A minibinder against a sigma-70 family sigma factor

The target is an RNA polymerase sigma factor of the sigma-70 family from Alicyclobacillus, possibly a single domain of it. Sigma factors direct bacterial RNA polymerase to promoters.

Target sequence: MDDNEQTALNAWQAGDSTGAEFLLQKYEKLVWKLANKYRHTSLEDAVQEARYALLVAAKAYRSTGGASLLTYLYRSIHGHLRNIMRREWKHEAHCQPRSTEEWLFHWTIDPSAEQTTERFLLRHDMEQWIHNARLSPREKEAMRAVFEDQSLQDLARQHGVSKETCKIWRKRAVQKLRKTYHL

The starting design is a helical minibinder of 71 residues: SEKVKKIIEKMKKILKEALNSEKPKTLKEVKEKLNEEIFKNGGLTIEDFEVLEFATFYFLMKYLVLKEIKQ

In silico complex, binder last:
Amino acid sequence: MDDNEQTALNAWQAGDSTGAEFLLQKYEKLVWKLANKYRHTSLEDAVQEARYALLVAAKAYRSTGGASLLTYLYRSIHGHLRNIMRREWKHEAHCQPRSTEEWLFHWTIDPSAEQTTERFLLRHDMEQWIHNARLSPREKEAMRAVFEDQSLQDLARQHGVSKETCKIWRKRAVQKLRKTYHL
Amino acid sequence: SEKVKKIIEKMKKILKEALNSEKPKTLKEVKEKLNEEIFKNGGLTIEDFEVLEFATFYFLMKYLVLKEIKQ
């Protein structure tokens, strides 16, 4: 943690709003990246929730817990936004359906300023595997639900189908991925 | 980054242990163990978290597919 960040953190924990503004500016990219994952709410609303969660977490942060500030902020913001998204799924709120292609781009076309060899190889392998599996739009939705930890009940409600129909989508998706997986 | 590579290797070990477990682990249980491995580390950058998030997604896909072979 650099000296400017530590100073801002100390100031915010003491109630000085200039510390909060510094932290919000410094972690703006983190806020936007995590907010982007929550397509079920407006992006603007998700950004505001992420900024709120950041400030709450920063105010509560203690280095004696062993985690760095960035790690703590990441977990706290992610957990907050995920809880909001899960609540909206349960309430059958009017959520804009995310297109299957938009989901794929959200996970695979996020050009950060730096790309490591590890990230490139993992992303390439995943994109090729999903592409070669030829998943239908509904099968892609079932896989999205698995990885975003959406229950089958909530997925079924979102699409106006039975849980059993969603199970079939998931089963077919897994079978297609299995056929195209090379050890 | 050397730290990310070490974390990925530990994540691979977690996947192998889950696949070889006599008691089947749910996808959620595996995801939680992978996240624990990631979040116990200090000094990770935002880019490191992005790489590890992709790695988690990739390993969960592999686990889901390979676990079904046992059915």

The site is mostly helical. It runs from target Lys33, Thr71, Tyr74 and Arg75, past Trp107 and Arg119, to a largely hydrophobic surface around Met126, Trp129, Phe147 and Tyr181. The binder meets it mainly with its third helix. All structures and binding effects described here are computed, not measured. Every edit is to the binder, and each mutant is compared with the parent sequence, meaning the best design up to that point.

Mutant 1. Tyr58Glu/Glu68Asp changes two residues of the third helix. Tyr58 packs against target Leu122, Asp125, Met126 and Trp129, and Glu68 against target Val174. The mutant is predicted to bind worse, and the parent sequence stays. No reliable pose emerges. Replacing a ring with a carboxylate among hydrophobic residues, and beside target Asp125, is the likelier cost, though the edits are not separated.

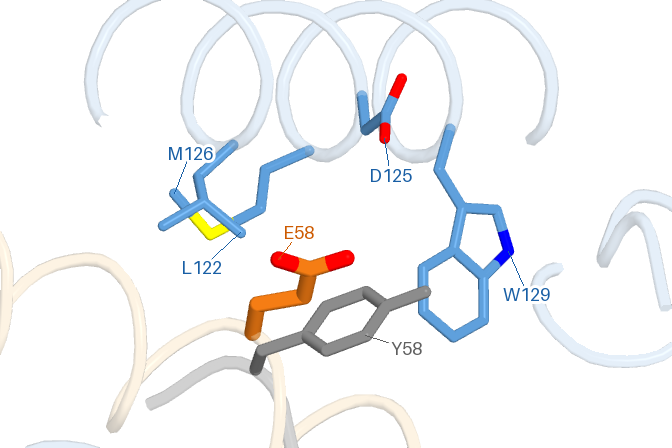
Tyr58Glu with target Leu122, Asp125, Met126 and Trp129, showing the old side chain in gray, the new one in orange and the target's residues in blue. In every panel, a dashed line is a polar contact in that particular model; the text goes by what most predictions agree on, which may be fewer bonds.

Mutant 2. In Phe39Asp/Lys62Ile, the phenylalanine on the second helix lies against target Thr71, Tyr74 and Arg75. The lysine packs against target Trp129 and Tyr181 and hydrogen-bonds to the latter. The pair is predicted to bind better and becomes the parent sequence. Asp39 forms a salt bridge with target Arg75 and touches Ala67, while Ile62 keeps both aromatic neighbors without the hydrogen bond. Charge pairing at one end and nonpolar packing at the other could each contribute.

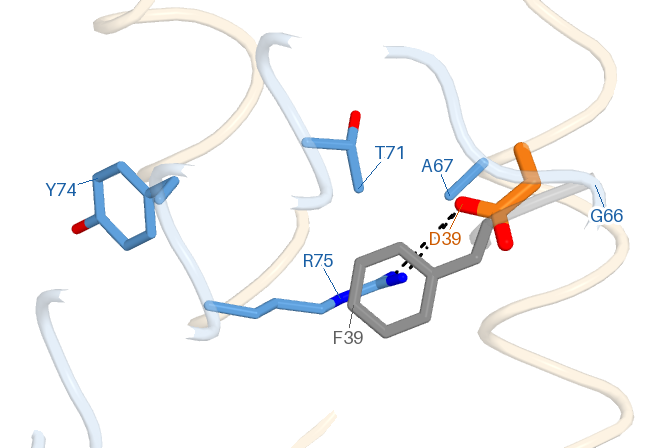
Phe39Asp with target Gly66, Ala67, Thr71, Tyr74 and Arg75.

Mutant 3. Met61Trp enlarges a side chain that sits among target Met126, Trp129, Ile130, Phe147 and Leu177. Predicted binding is about the same, so methionine stays. The indole keeps those neighbors and reaches target Met143, while binder Leu64 trades target Val174 for Val146. The pocket appears to accept the extra bulk without rewarding it.

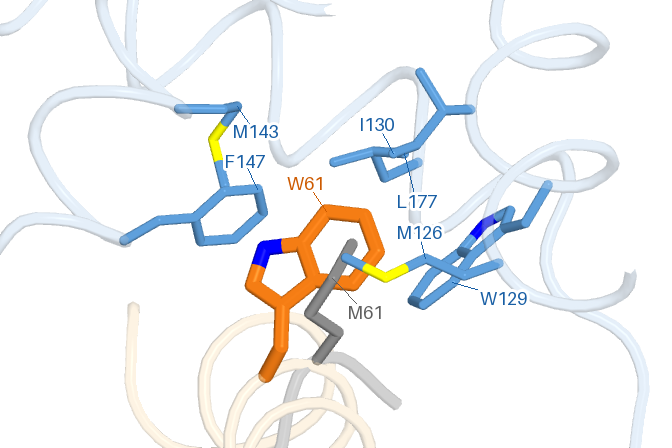
Met61Trp with target Met126, Trp129, Ile130, Met143, Phe147 and Leu177.

Mutant 4. Ser1Arg/Asp39Ser/Leu60Ile alters a terminal serine that grazes target Thr116 and Glu118, the aspartate paired with target Arg75, and a leucine resting on target Phe147. The result is predicted to bind far worse and is dropped. The complex cannot be modelled with confidence. Serine cannot make the salt bridge, and branched isoleucine may suit the helix less well than leucine, but no edit can be singled out.

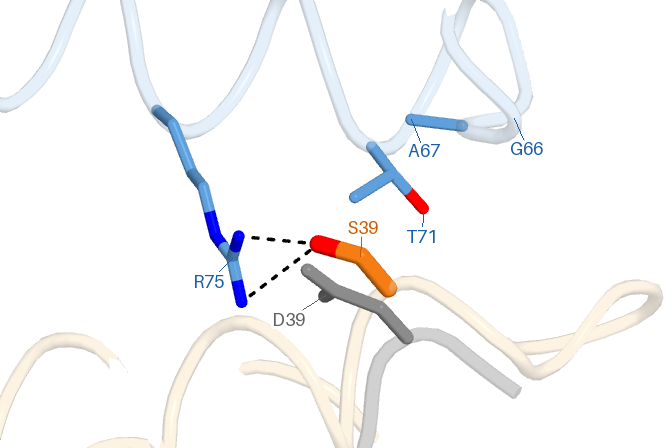
Asp39Ser with target Gly66, Ala67, Thr71 and Arg75.

Mutant 5. Met61Arg/Ile69Arg puts positive charges in place of the methionine in the target's Met126 and Trp129 pocket and an isoleucine that lies against target Arg178. This mutant is predicted to bind worse, and neither edit is kept. Arg61 retains only target Phe147 from the pocket and comes near the like charge of target Arg82, while Arg69 only brushes Arg178. Binder Phe54 and Phe57 also lose target Met126, suggesting that a charge at 61 unsettles the surrounding packing.

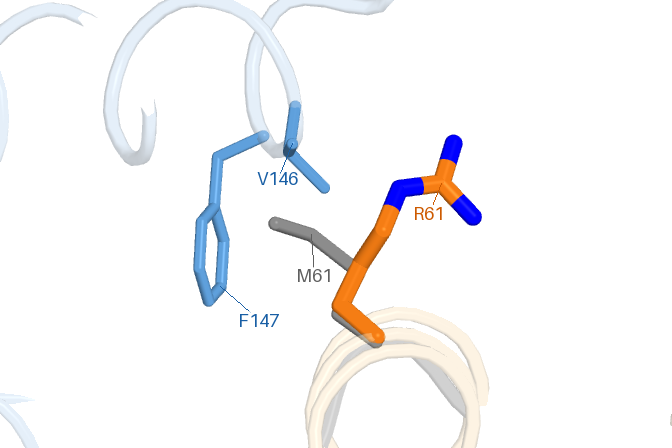
Met61Arg with target Val146 and Phe147, the old binder laid onto the new pose.

Mutant 6. Leu44Ile/Glu47Ile involves a loop leucine in faint contact with target Leu70 and a glutamate that forms a salt bridge with target Lys33. It is predicted to bind worse, leaving the parent sequence in place. Ile44 is as marginal as the leucine, and Ile47 only skims target Glu114 and Arg119. Binder Ile46 also loses its contact with target Lys33. The missing charge pair is the most plausible cause.

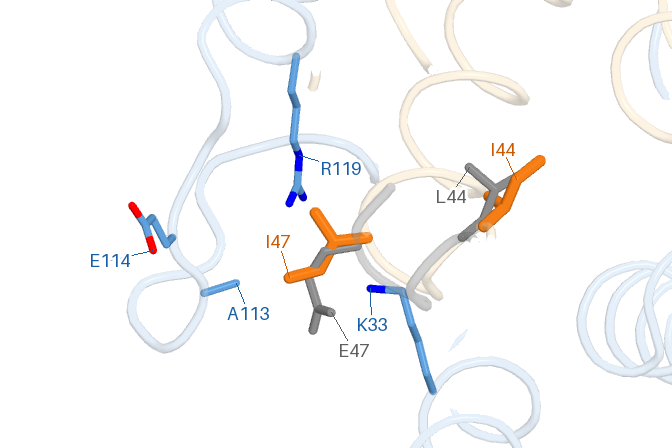
Glu47Ile and Leu44Ile with target Lys33, Ala113, Glu114 and Arg119.

Mutant 7. Ile46Phe/Tyr58Ile/Val65Asp spans the third helix. Ile46 packs against target Leu30, Lys33 and Leu70, Tyr58 against target Leu122, Met126 and Trp129, and Val65 against target Trp129, Leu177 and Arg178. The combination is predicted to bind far worse and is discarded. There is no trustworthy pose to inspect. Crowding at 46, loss of the ring at 58 and a charge against nonpolar residues at 65 are all possible causes.

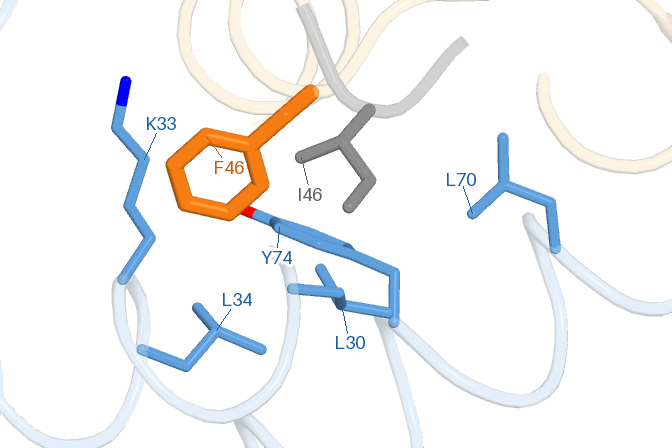
Ile46Phe with target Leu30, Lys33, Leu34, Leu70 and Tyr74.

Mutant 8. Ile38Asn/Phe49Tyr makes two side chains more polar. Ile38 has only slight contact with target Arg75, whereas Phe49 packs against target Thr71, Tyr74 and Arg75. This too is predicted to bind far worse, and the parent sequence stands. The model settles on no convincing arrangement. The added hydroxyl may lack room or a partner, or asparagine may weaken the binder's own packing.

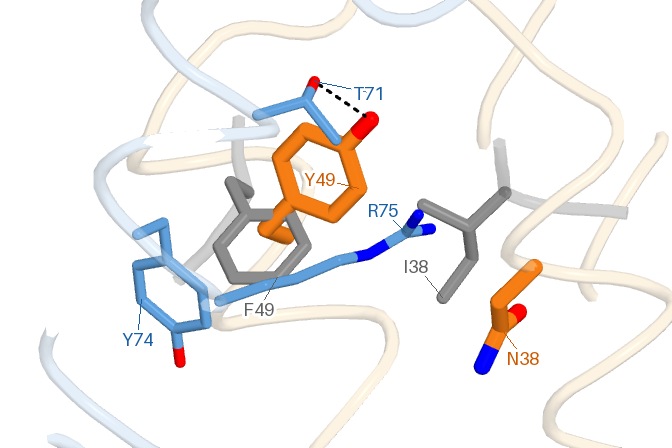
Phe49Tyr and Ile38Asn with target Thr71, Tyr74 and Arg75.

Mutant 9. Ile62Leu moves a methyl branch on the residue lying against target Trp129 and Tyr181. The leucine version is predicted to bind worse, so isoleucine stays. Leu62 touches the same rings, and binder Glu53 gains a hydrogen bond to target His78. These contacts do not explain the decline.

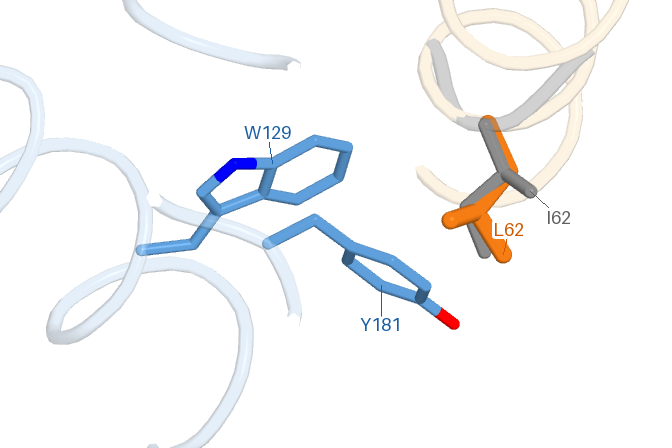
Ile62Leu with target Trp129 and Tyr181.

Mutant 10. Leu60Phe places a ring where leucine rests on target Phe147. It is predicted to bind worse and is not carried forward. Phe60 touches both Val146 and Phe147 of the target, and binder Lys31 also reaches Phe147, but binder Met61 loses its contact with that ring. The larger side chain may gain surface at the expense of its neighbor in the pocket.

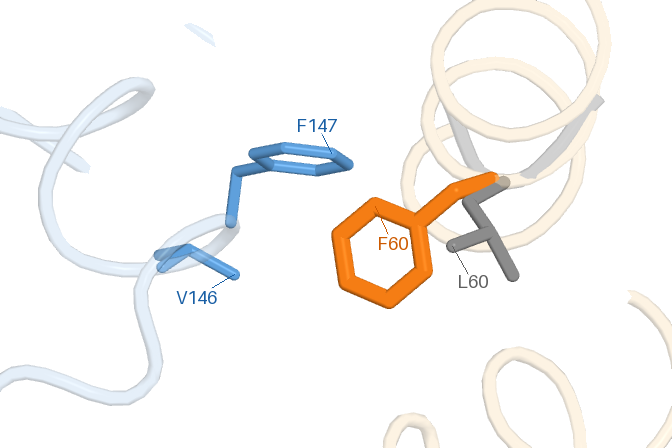
Leu60Phe with target Val146 and Phe147.

Mutant 11. Met61Phe returns to the methionine surrounded by target Met126, Trp129, Ile130, Phe147 and Leu177. This mutant is predicted to bind better and becomes the parent sequence. Phe61 shows steady packing only against target Trp129 in this model, while binder Phe59 gains target Leu122 and the backbone of binder Val65 hydrogen-bonds to target Arg178. The contacts alone do not account for the gain. A rigid ring smaller than tryptophan may simply fit this spot well.

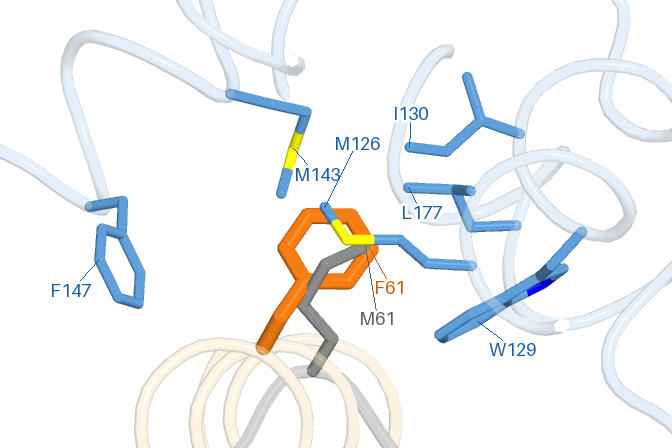
Met61Phe with target Met126, Trp129, Ile130, Met143, Phe147 and Leu177.

Mutant 12. Asp39Gln/Glu50Gln neutralizes two acids. Asp39 pairs with target Arg75, and Glu50 pairs with target Lys33 while packing against Tyr74. With both amides the design is predicted to bind worse, and the acids are retained. Gln39 only grazes target Arg75 and Gln50 only grazes Tyr74, which binder Glu53 no longer packs against. Both salt bridges are gone, which suggests that this basic region favors charge over polarity alone.

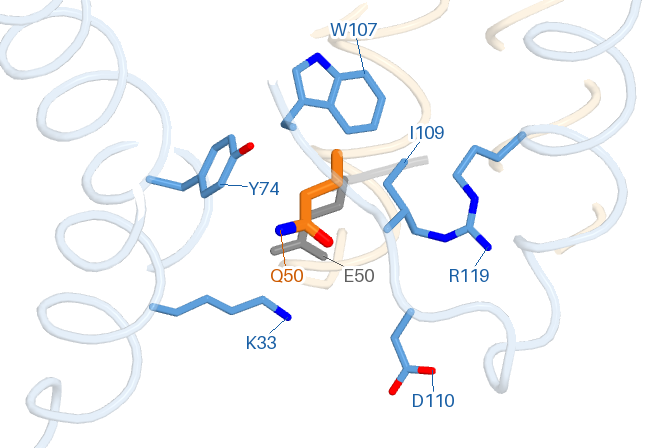
Glu50Gln with target Lys33, Tyr74, Trp107, Ile109, Asp110 and Arg119.

Mutant 13. Val51Ala/Leu64Tyr trims a valine touching target Glu118 and Arg119 and enlarges a leucine touching target Val146. The mutant is predicted to bind better, and both edits enter the parent sequence. Tyr64 spreads across target Met143, Val146, Phe147 and Val174, and binder Phe61 gains target Ile130. Ala51 still touches target Arg119, which now forms a salt bridge with binder Glu50 and packs against binder Phe54. Better coverage by the ring and more room for the arginine are both reasonable explanations.

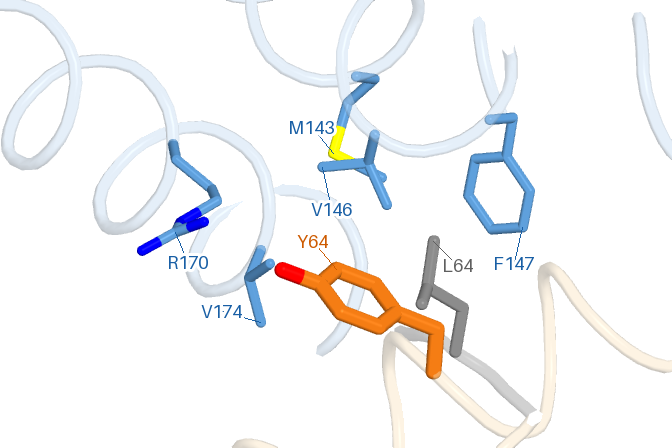
Leu64Tyr with target Met143, Val146, Phe147, Arg170 and Val174.

Mutant 14. Ala18Leu/Ile69Gly changes a residue in the first helix and another in the tail, neither in steady contact with the target in this parent sequence. Predicted binding is essentially unchanged, and the edits are not adopted. Leu18 stays clear of the target, and Gly69 lightly touches target Val174 and Arg178. Both positions seem peripheral.

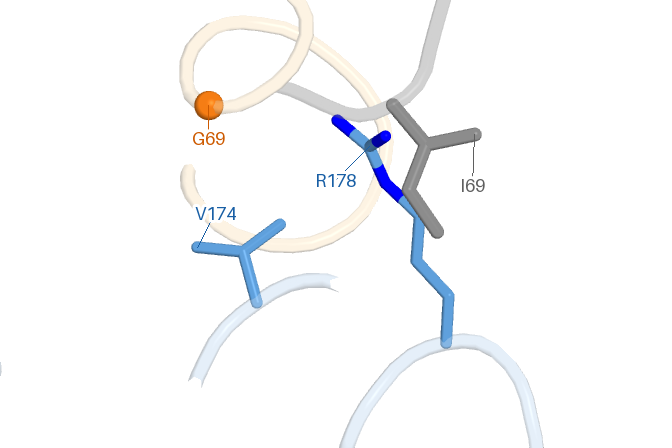
Ile69Gly with target Val174 and Arg178, the old binder laid onto the new pose.

Mutant 15. Phe61Thr shrinks a ring that, in the current parent sequence, contacts target Met126, Trp129, Ile130, Met143, Phe147 and Leu177. The threonine mutant is predicted to bind worse, so phenylalanine remains. Thr61 keeps target Met126, Trp129 and Phe147 but no longer reaches the others, and binder Tyr64 loses target Phe147. A short, polar side chain probably leaves the pocket underfilled.

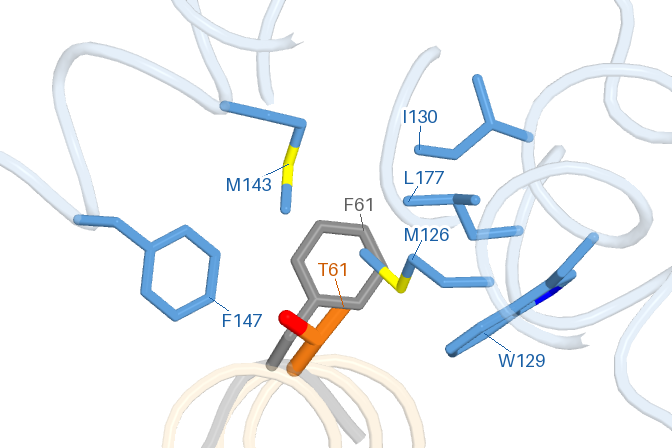
Phe61Thr with target Met126, Trp129, Ile130, Met143, Phe147 and Leu177.

Mutant 16. Phe49Ile/Ile69Gly/Lys70Asn replaces the ring against target Thr71, Tyr74 and Arg75, along with two tail residues that make no steady contact. The mutant is predicted to bind better and takes over as the parent sequence. Ile49 packs against target Leu70, Thr71 and Tyr74, binder Asp39 gains target Gly66, and the new tail residues only brush the target near Val174. A compact nonpolar residue at 49 may let this end sit closer. Ile69Gly brought no net gain in mutant 14, but the tail edits cannot be ruled out.

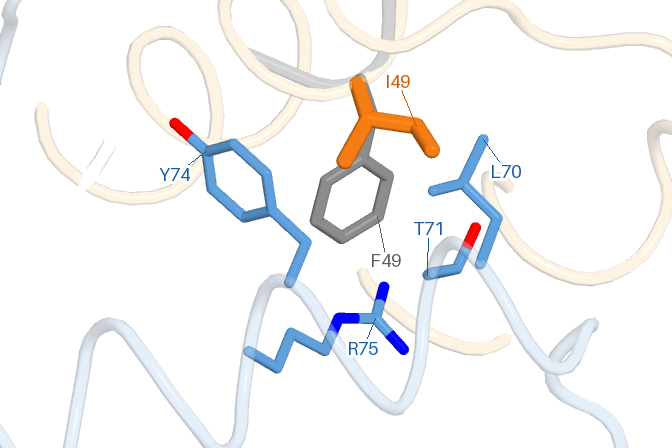
Phe49Ile with target Leu70, Thr71, Tyr74 and Arg75.

Mutant 17. Lys31Arg/Glu47Asp/Glu53Asp preserves every charge. Lys31 has no steady target contact, Glu47 pairs with target Lys33, and Glu53 packs against target Tyr74 and pairs with Arg75. The mutant is predicted to bind about as well, and the parent sequence is kept. Arg31 remains off the interface and Asp47 holds its salt bridge, though binder Glu50 loses its own with target Lys33. Asp53 gives up target Arg75 for a hydrogen bond to His78. This polar region seems able to exchange partners at little cost.

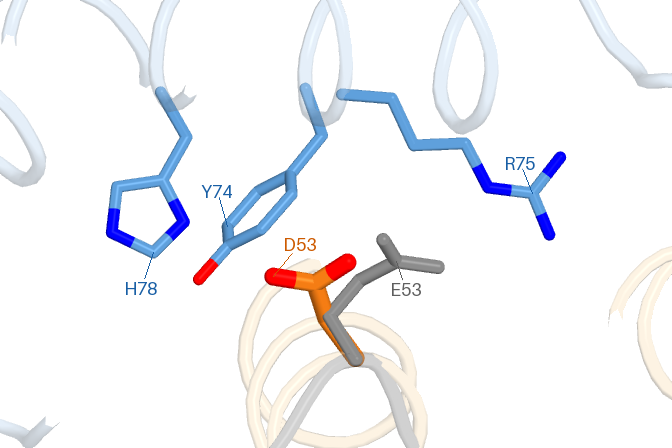
Glu53Asp with target Tyr74, Arg75 and His78.

Mutant 18. Thr26Ser/Glu32Lys edits a loop residue and a second-helix residue, both without steady target contacts. The prediction shows no real change in binding, and neither edit is kept. The new side chains also stay off the interface, which probably explains why even a charge reversal matters so little.

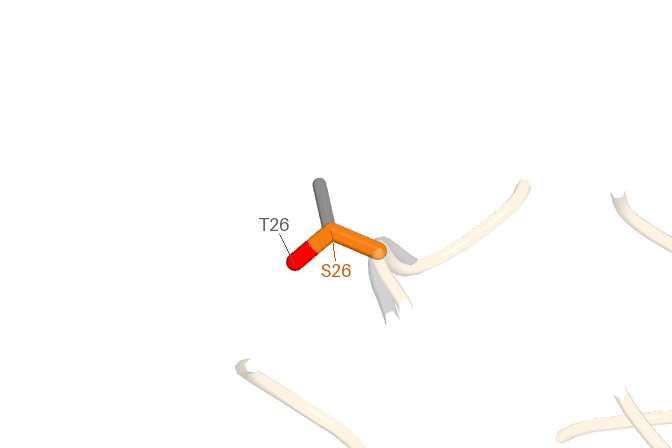
Thr26Ser, with no target residue close enough to be drawn.

The best design overall is mutant 16, which differs from the start by Phe39Asp/Phe49Ile/Val51Ala/Met61Phe/Lys62Ile/Leu64Tyr/Ile69Gly/Lys70Asn. It is predicted to bind far better than the starting design, and its interface is modelled with confidence.

Final sequence: SEKVKKIIEKMKKILKEALNSEKPKTLKEVKEKLNEEIDKNGGLTIEDIEALEFATFYFLFIYYVLKEGNQ

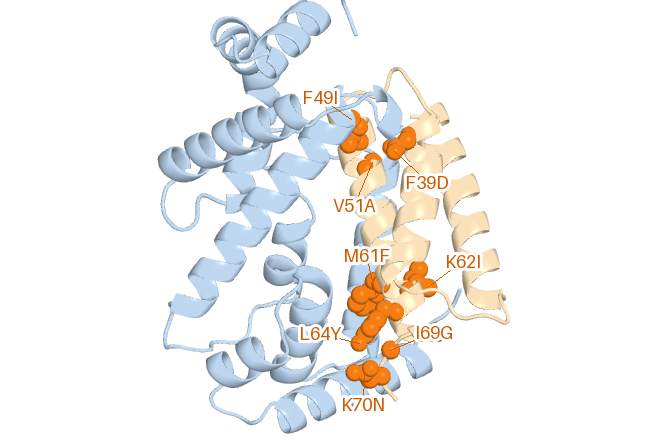
The whole final complex, with the target in pale blue, the binder in pale orange and the side chains that differ from the start as orange spheres.

The predictions favor a long helix with an aromatic middle. Binder Phe54, Phe57 and Tyr58 together cover target Trp107, Leu122, Met126 and Trp129, although the first two are never edited. Position 61 fills the pocket between target Trp129 and Phe147 and does best with phenylalanine. Tryptophan there only matches methionine, and threonine falls short. Tyrosine at 64 extends the packing over target Met143 and Val146, in a gain shared with alanine at 51. Isoleucine is preferred to leucine at 62, and binder Val65 continues the nonpolar face along target Trp129 and Leu177.

At the other end, the predictions favor compact hydrophobic residues at 46 and 49 against target Leu70 and Tyr74, bordered by acids: binder Asp39 and Glu53 for target Arg75, and binder Glu47 and Glu50 for target Lys33. Most of this evidence comes from combined edits, so it supports the pattern more firmly than any one residue.

The changes to avoid, by these predictions, are charges on the hydrophobic face at 58, 61 or 65, loss of the acids at 39, 47 and 50, phenylalanine at 60, and probably added bulk at 46 or a hydroxyl on a ring at 49. Binder positions 18, 26, 31 and 32 lie off the final interface and appear tolerant of the substitutions tried.